# Minibinder swaps against a hemerythrin-like protein

The target is a hemerythrin-like metal-binding protein from Trichlorobacter.

Target sequence: MGIYWRKELEIGVIEIDKQHQSLVESFNAFLLACRNGKGSSELLELLKFLDEYALHHFHTEEAIQKAAAYPEYESHRLQHLGFTKKIKDLKEQLTLNEPPQINHLIATNTVLLDWFIKHISGSDSHFGRHLVETCYFADSGSQQSDP

Starting binder: MKRRKKRKLIRFIAIRAAIQANYFFDGRFLIKGRYYGGKKLSDEELREKIREIEERMRRSERRFMKEYERMLRELQ

Folding the sequences together gives this model.
């Protein structure tokens, strides 16, 4: 059920790529905890970490985008806000007197992870190309083979 | 056009500053929570993550200096 990190997801900014990898691992840790029948308290701790780290990651991306004068900054930031709201909603569900069934939590987390992978492959990949073309960065892996 | 090249260099410096601030945040999350990816780390796992962060910092610094020197040559 989980999605593992692949080199093809790298956008060419090492610091961002490591944060993306950490987030994917955090999504999978939540899924594993669900499958292992962990209680609401432990699941909430995992979501609190995921939420805090995602905000840190988005702040890092947005700071770099602003420094680079990235034209799609506002659209990108709105995508981040939408994602953050979804994590917040999931956390609030776990604090209810009648928390959601485990199937719902698994499905919701899976949709969020799928969205995140698509965000990396699309919007973040476009941002990485912008940096290489206009500002600075080499591709991850340290090999500069442009066709 | 020296003005365009100078603008690139200023943006490069600002981008590097944002990246360096990120290393402080990564270390803070590791130390504060003793977690990586939502998982509590043993002492040995923690030491390994610290070494990984330090190695990433060194690689980033070497890449920064290489690109900075290239950009300066383009201004001359």
């Amino acid at each position: 059920m989980g999605i593992y990190w692949r080199k093809e997801l790298e956008i060419g900014v090492i610091e961002i790529d490591k944060q993306h990898q950490s987030l994917v691992e955090s999504f999978n840790a939540f899924l594993l905890a669900c499958r292992n029948g962990k209680g609401s308290s432990e699941l909430l701790e995992l979501l609190k970490f995921l939420d805090e780290y995602a905000l840190h990651h988005f702040h890092t991306e947005e700071a770099i985008q602003k420094a680079a004068a990235y034209p799609e900054y506002e659209s990108h930031r709105l995508q981040h806000l939408g994602f953050t709201k979804k994590i917040k909603d999931l956390k609030e569900q776990l604090t209810l007197n009648e928390p959601p069934q485990i199937n719902h939590l698994i499905a919701t987390n899976t949709v969020l992870l799928d969205w995140f992978i698509k965000h990396i492959s699309g919007s973040d990949s476009h941002f990485g190309r912008h940096l290489v073309e206009t500002c600075y960065f080499a591709d991850s892996g340290s090999q500069q083979s442009d066709p | 056009m020296k003005r365009r090249k100078k603008r690139k260099l200023i943006r490069f410096i600002a981008i590097r500053a944002a990246i360096q601030a990120n290393y402080f945040f990564d270390g803070r999350f590791l130390i504060k929570g003793r977690y990586y990816g939502g998982k509590k780390l043993s002492d040995e796992e923690l030491r390994e993550k610290i070494r990984e962060i330090e190695e990433r910092m060194r690689r980033s610094e070497r890449r920064f200096m290489k690109e900075y020197e290239r950009m300066l040559r383009e201004l001359q």

All structures and binding effects here are computed predictions rather than measurements.

## 1. F12L, I19L and F29K

Against the starting design, our first reference, F12L with I19L and F29K is predicted to make a poorer binder. In the reference's first helix, Phe12 lies against target Tyr136, Ile19 against target Glu15 and Ile64, and Phe29 against target Glu52, Tyr53 and His56. The mutant cannot be placed reliably on the target. Losing the aromatic rings may matter, but no single swap can be blamed.

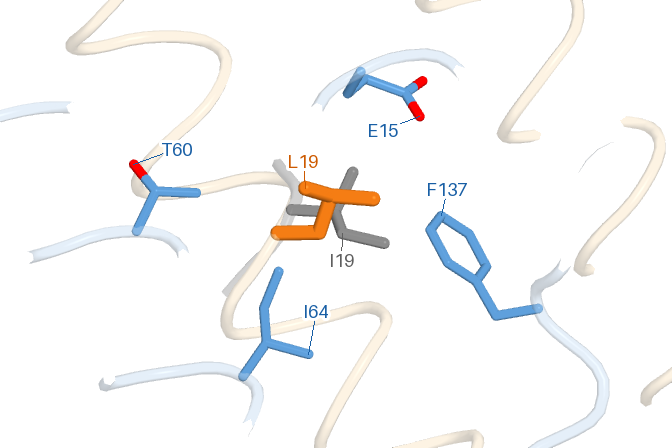
I19L near target Glu15, Thr60, Ile64 and Phe137, with the old side chain gray, the new one orange and target residues blue. Throughout, dashed lines are the polar contacts of just the one model drawn; the discussion ignores those that don't recur across predictions.

## 2. G33H

Per the model, binding after G33H moves sharply upward from the reference. Gly33, in the binder's first helix, has no lasting contact, whereas histidine hydrogen-bonds to target Glu52, probably adding a polar anchor. Other hydrogen bonds rearrange: binder Asp26 trades target Tyr53 for Gln19, binder Asn22 releases target His56, and the binder's Gly37 backbone reaches target Ser22. This mutant becomes the reference.

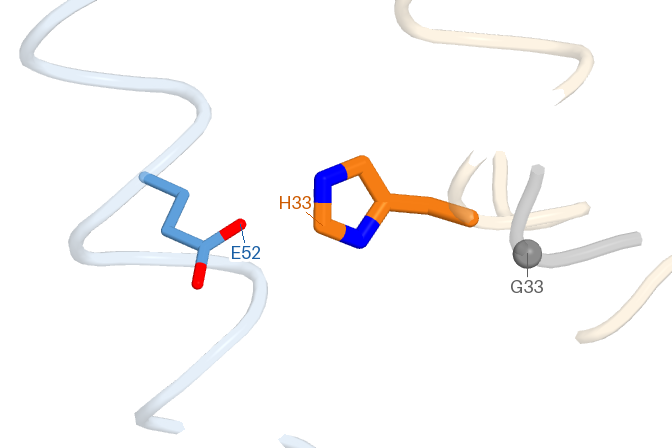
G33H beside target Glu52.

## 3. I19F and G38V

Bottom line on I19F with G38V: poorer predicted binding than the reference. Binder Phe19 keeps isoleucine's contacts with target Glu15, Ile64 and Tyr136 and adds Val13. In the binder's loop, Gly38 has a backbone hydrogen bond to target Ser26, while valine only grazes Glu25 and Ala29. The neighboring bond to target Ser22 also disappears. The loop may need glycine's flexibility, though the larger ring could also contribute.

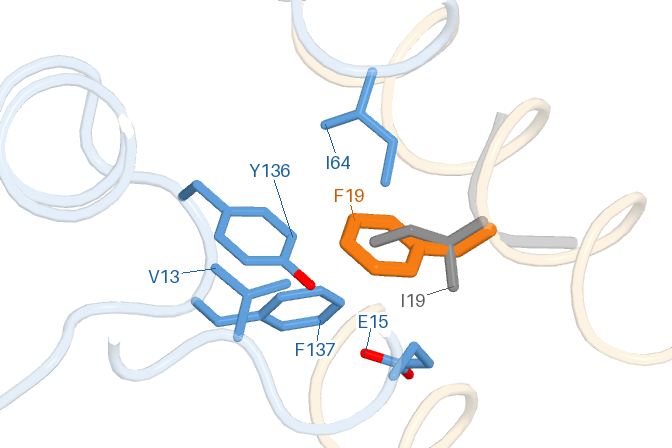
I19F among target Val13, Glu15, Ile64, Tyr136 and Phe137.

## 4. K8R and I15V

Against the reference, K8R with I15V is predicted to make a better binder. In the binder's first helix, Lys8 simply touches target Cys135, while arginine also hydrogen-bonds to the backbone of target Glu133 and Thr134, a task suited to its guanidinium group. Binder Val15 keeps target Ala67, Ala68 and Tyr136 as neighbors and trades Cys135 for Leu131. Either swap could be responsible, and both carry forward.

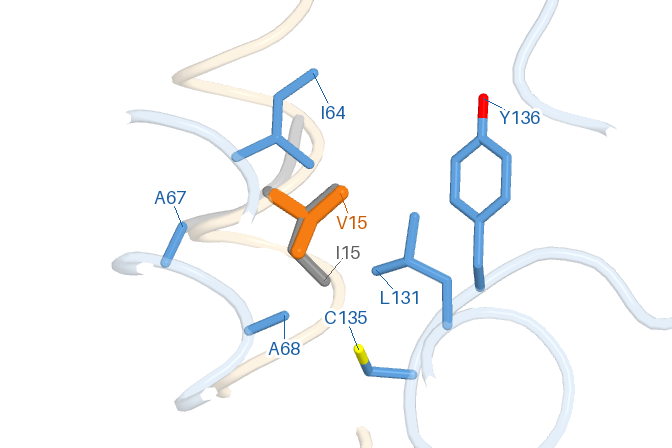
I15V among target Ile64, Ala67, Ala68, Leu131, Cys135 and Tyr136.

## 5. I19H

Modeled binding after I19H moves downward from the reference. Binder Ile19 rests against target Ile64 and Tyr136, and histidine keeps Ile64 but exchanges Tyr136 for Phe137. A polar ring probably suits this hydrophobic patch less well than a branched hydrocarbon does. Isoleucine stays.

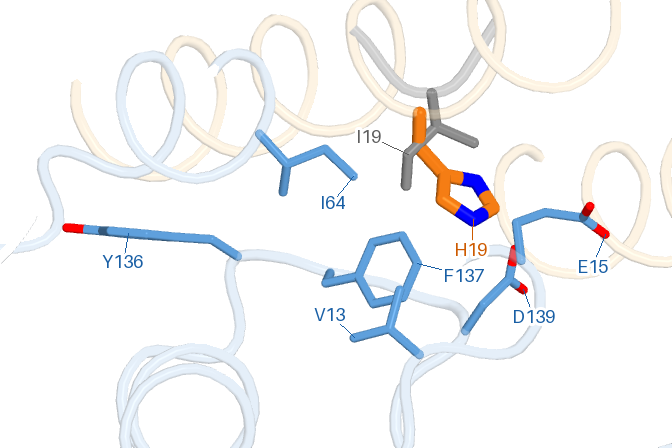
I19H near target Val13, Glu15, Ile64, Tyr136, Phe137 and Asp139.

## 6. H33Y

Bottom line on H33Y: predicted binding is essentially unaffected. Tyrosine preserves histidine's hydrogen bond to target Glu52 and lays its ring against target Phe49 and Glu52, while binder Tyr35 loses its hydrogen bond to target Glu45. Either ring appears adequate as a partner for the carboxylate. The reference keeps His33.

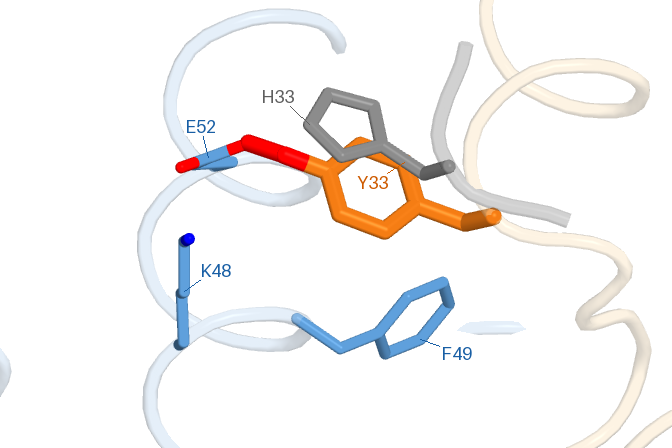
H33Y beside target Lys48, Phe49 and Glu52.

## 7. F64W

Against the reference, F64W is predicted to leave binding about the same. Phe64, in the binder's second helix, only brushes target Phe137, and tryptophan finds no consistent partner. Extra bulk seems to offer little at this marginal contact, and the swap is not kept.

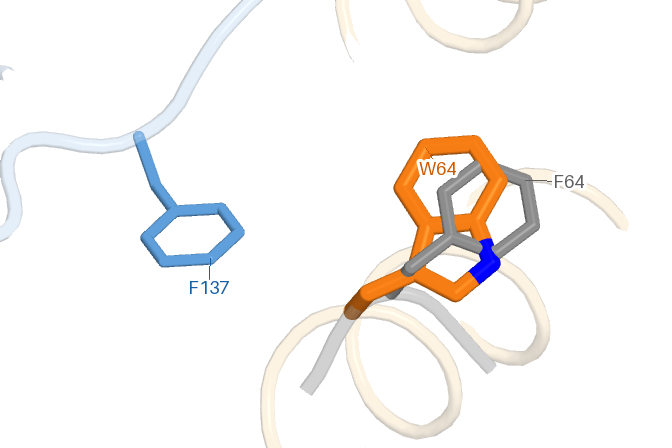
F64W near target Phe137.

## 8. G37Q

Per the model, G37Q moves binding downward from the reference. Glutamine in the binder's loop hydrogen-bonds to target Glu25, but the backbone bonds from binder positions 37 and 38 to target Ser22 and Ser26 are lost. Glycine probably permits a loop shape that presents the backbone to these serines, and it stays.

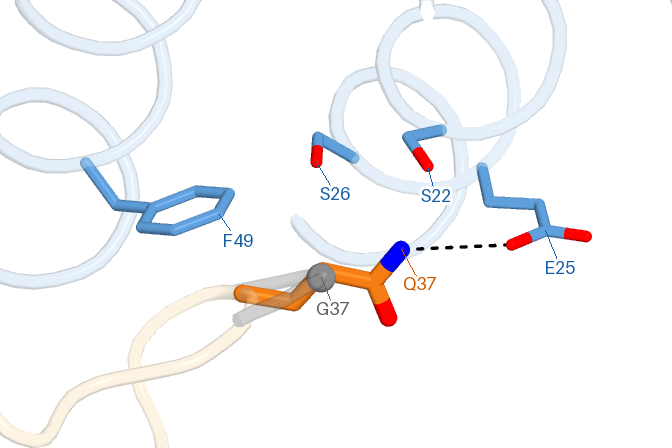
G37Q near target Ser22, Glu25, Ser26 and Phe49, with the old binder laid onto the new pose.

## 9. N22F

Bottom line on N22F: poorer predicted binding than the reference. Asn22, in the binder's first helix, hydrogen-bonds to target Gln19 and Thr60. Phenylalanine still touches Thr60 but cannot make those bonds, and binder Ala18 loses contact with target Ala63. The ring may be too bulky for this close approach, so asparagine stays.

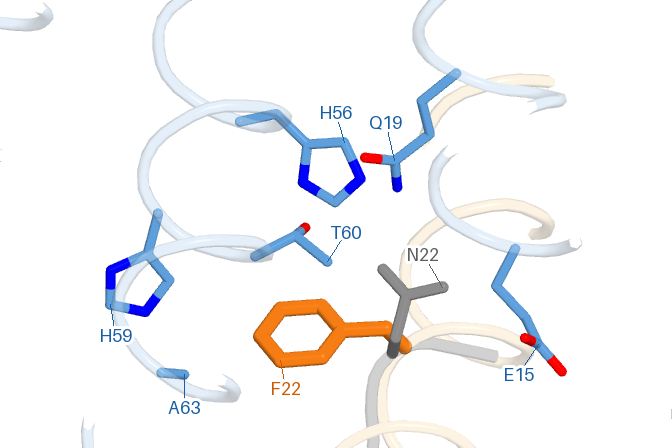
N22F among target Glu15, Gln19, His56, His59, Thr60 and Ala63.

## 10. R8Y and Y35I

Against the reference, R8Y with Y35I is predicted to make a much poorer binder. In the reference, binder Arg8 bonds to the target backbone at Glu133 and Thr134, while binder loop residue Tyr35 bonds to target Glu45 and touches Phe49. The mutant yields no trustworthy binding arrangement. Disrupting polar anchors at both sites is a plausible cause, but their shares are unknown.

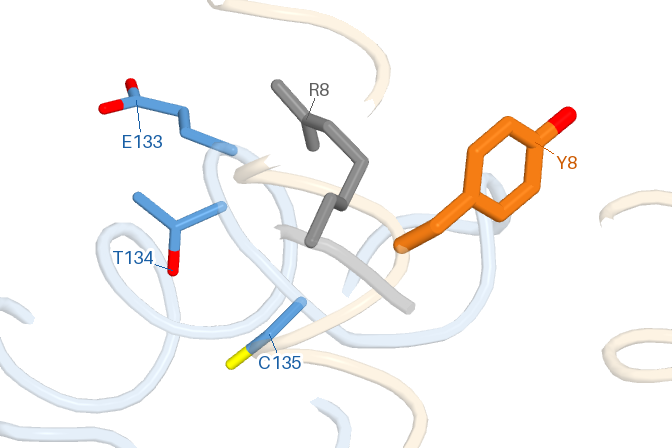
R8Y near target Glu133, Thr134 and Cys135, with the mutant laid onto the reference pose.

## 11. R8K and V15A

Computed binding after R8K with V15A falls far below the reference, and the mutant's placement is uncertain. Lysine lacks the guanidinium that engages the target backbone, and alanine offers less surface than valine to target Ala67, Ala68, Leu131 and Tyr136. Earlier binders dock with Lys8, which points toward an underfilled patch at binder position 15, although V15A is not tested alone.

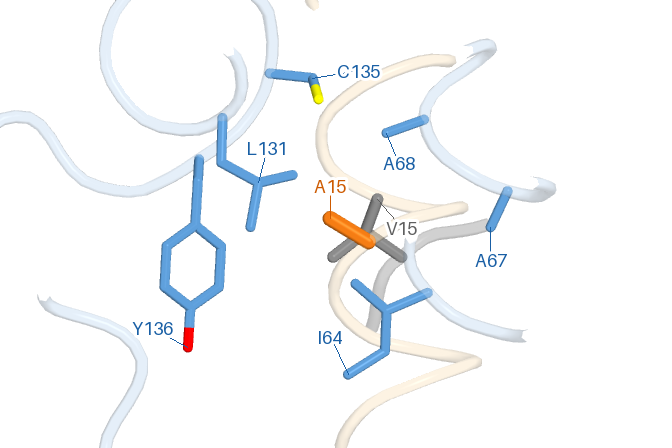
V15A near target Ile64, Ala67, Ala68, Leu131, Cys135 and Tyr136, with the mutant laid onto the reference pose.

## 12. F25L

Bottom line on F25L: poorer predicted binding than the reference. Phe25, in the binder's first helix, rests against target His56, which leucine hardly reaches. The binder shifts, and its Arg8 loses the hydrogen bond to target Thr134. The cost may come from this repositioning more than from the local contact.

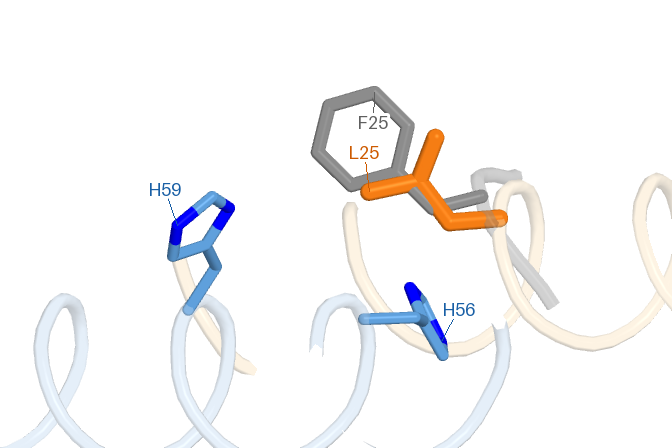
F25L beside target His56 and His59.

## 13. R56A and E67H

Against the reference, R56A with E67H is expected to leave binding roughly unchanged. In the binder's second helix, alanine gives up Arg56's contacts with target Ile14 and Lys18, while His67 touches target Phe137 just as glutamate does. A new hydrogen bond from binder Ser60 to target Glu15 may offset the loss. Neither swap is kept.

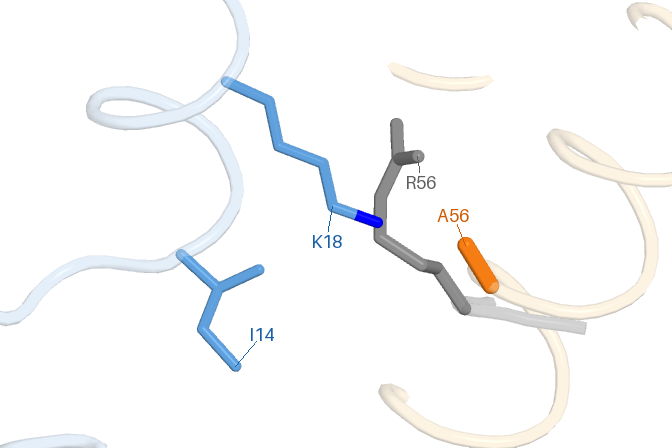
R56A near target Ile14 and Lys18.

## 14. F25N

Per the model, binding after F25N moves upward from the reference. Asparagine only grazes target His56, where phenylalanine makes fuller contact, and a salt bridge appears between binder Lys40 and target Glu45. Leucine also loosens the His56 contact yet fares worse, so the local contacts do not explain the gain. This mutant becomes the reference.

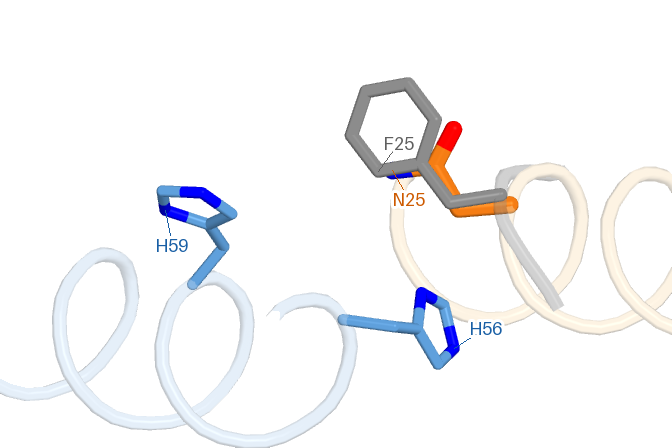
F25N beside target His56 and His59.

## 15. R11Y

Bottom line on R11Y: poorer predicted binding than the reference. Arg11, in the binder's first helix, lies against target Cys135, whereas tyrosine meets target Ala69. Binder Arg8 loses its bond to target Thr134, and binder Ile19 parts from target Tyr136. The rigid ring may loosen the hold on this stretch of the target.

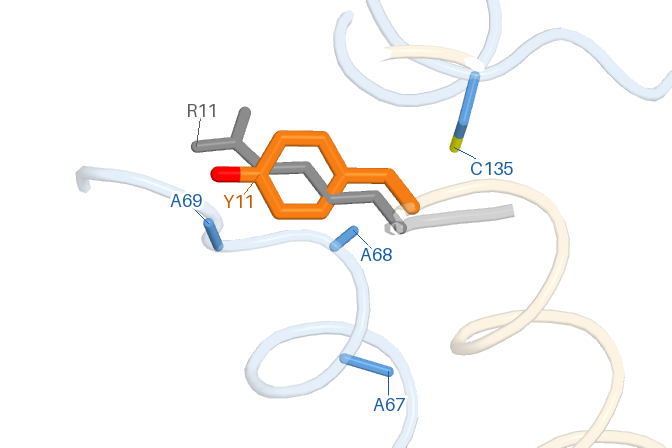
R11Y near target Ala67, Ala68, Ala69 and Cys135.

## 16. R56Y and R63A

Against the reference, R56Y with R63A is predicted to make a poorer binder. Binder Tyr56 keeps arginine's contacts with target Ile14 and Lys18 and removes a positive charge near that lysine. Further along the second helix, Arg63 leans on target Phe137, while alanine only skims Phe137 and Ala138. Lost packing may outweigh the relieved repulsion, but the swaps are not separated.

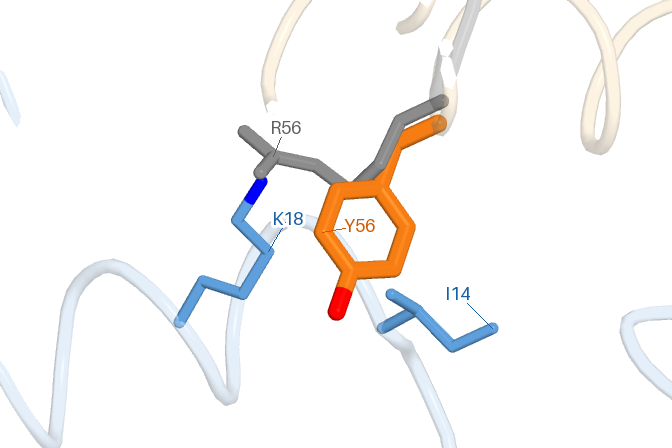
R56Y beside target Ile14 and Lys18.

## 17. R3E, N22A and Y35R

Modeled binding after R3E, N22A and Y35R moves upward from the reference. Binder Arg35 retains tyrosine's contact with target Phe49 and forms a salt bridge with target Glu45, which binder Lys40 releases. Binder Ala22 gives up hydrogen bonds to target Gln19 and Thr60, suggesting they are dispensable here. Binder position 3 has no lasting contact either way, and binder Arg56 gains a salt bridge to target Glu15. The new charge pairs may help, but no swap is isolated. All three carry forward.

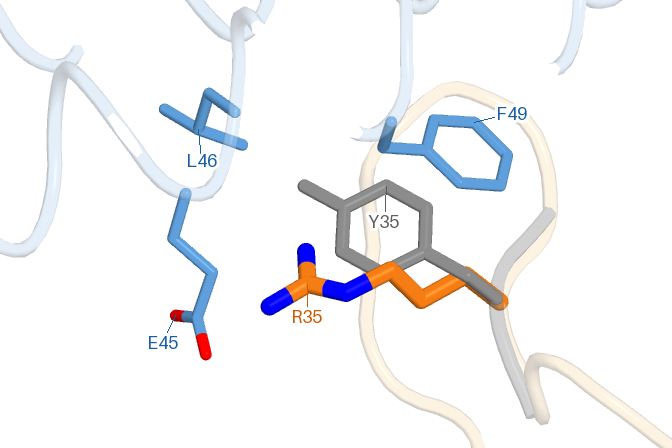
Y35R beside target Glu45, Leu46 and Phe49.

## 18. A18R

Bottom line on A18R: much poorer predicted binding than the reference. Ala18, in the binder's first helix, sits against target Ile64, and with arginine no dependable complex emerges. A long, charged side chain probably cannot fit against this hydrophobic surface. Alanine stays.

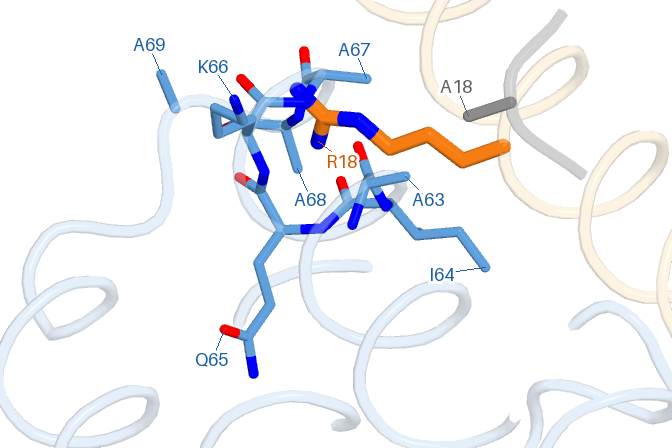
A18R near target Ala63 through Ala69, with the mutant laid onto the reference pose.

## The final design and what the target wants

The best design overall is mutant 17, predicted to bind far better than the start. It carries R3E, K8R, I15V, N22A, F25N, G33H and Y35R.

Final binder: MKERKKRRLIRFIAVRAAIQAAYFNDGRFLIKHRRYGGKKLSDEELREKIREIEERMRRSERRFMKEYERMLRELQ

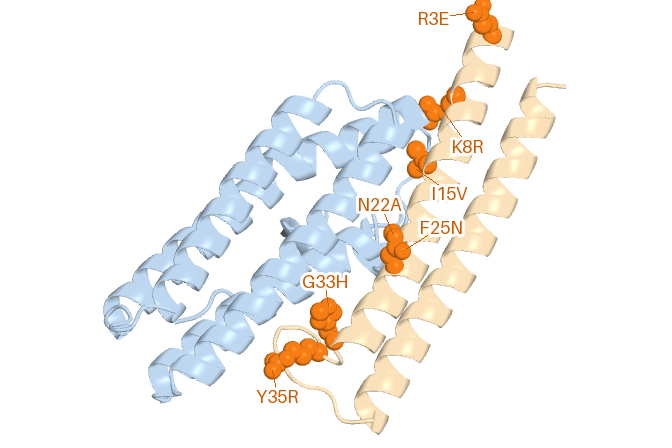
The whole final complex, with the target pale blue, the binder pale orange and side chains that differ from the start as orange spheres.

The predictions favor a first helix with a compact hydrophobic face: binder Val15, Ala18 and Ile19 against target Ile64, Ala67, Ala68 and Leu131. On one side, binder Arg8 bonds to the target backbone, Arg11 meets target Cys135, and Phe12 meets target Tyr136 and Phe137. On the other, binder Phe29 covers target Phe49, Tyr53 and His56. Neither phenylalanine is tested alone.

They also favor a small residue at binder position 22, asparagine at 25, and histidine or tyrosine at 33 to bond with target Glu52. The preferred loop pairs Arg35 with target Glu45 and keeps Gly37 and Gly38 for backbone bonds to the target's serines. The second helix appears more tolerant, though changing Arg56 and Arg63 together is costly.

The predictions argue against a long, charged side chain at binder position 18, rings at 11, 19 or 22, leucine at 25 and glutamine at 37. On the weaker evidence of combined swaps, they also discourage shrinking Val15 or replacing Arg8 or Gly38.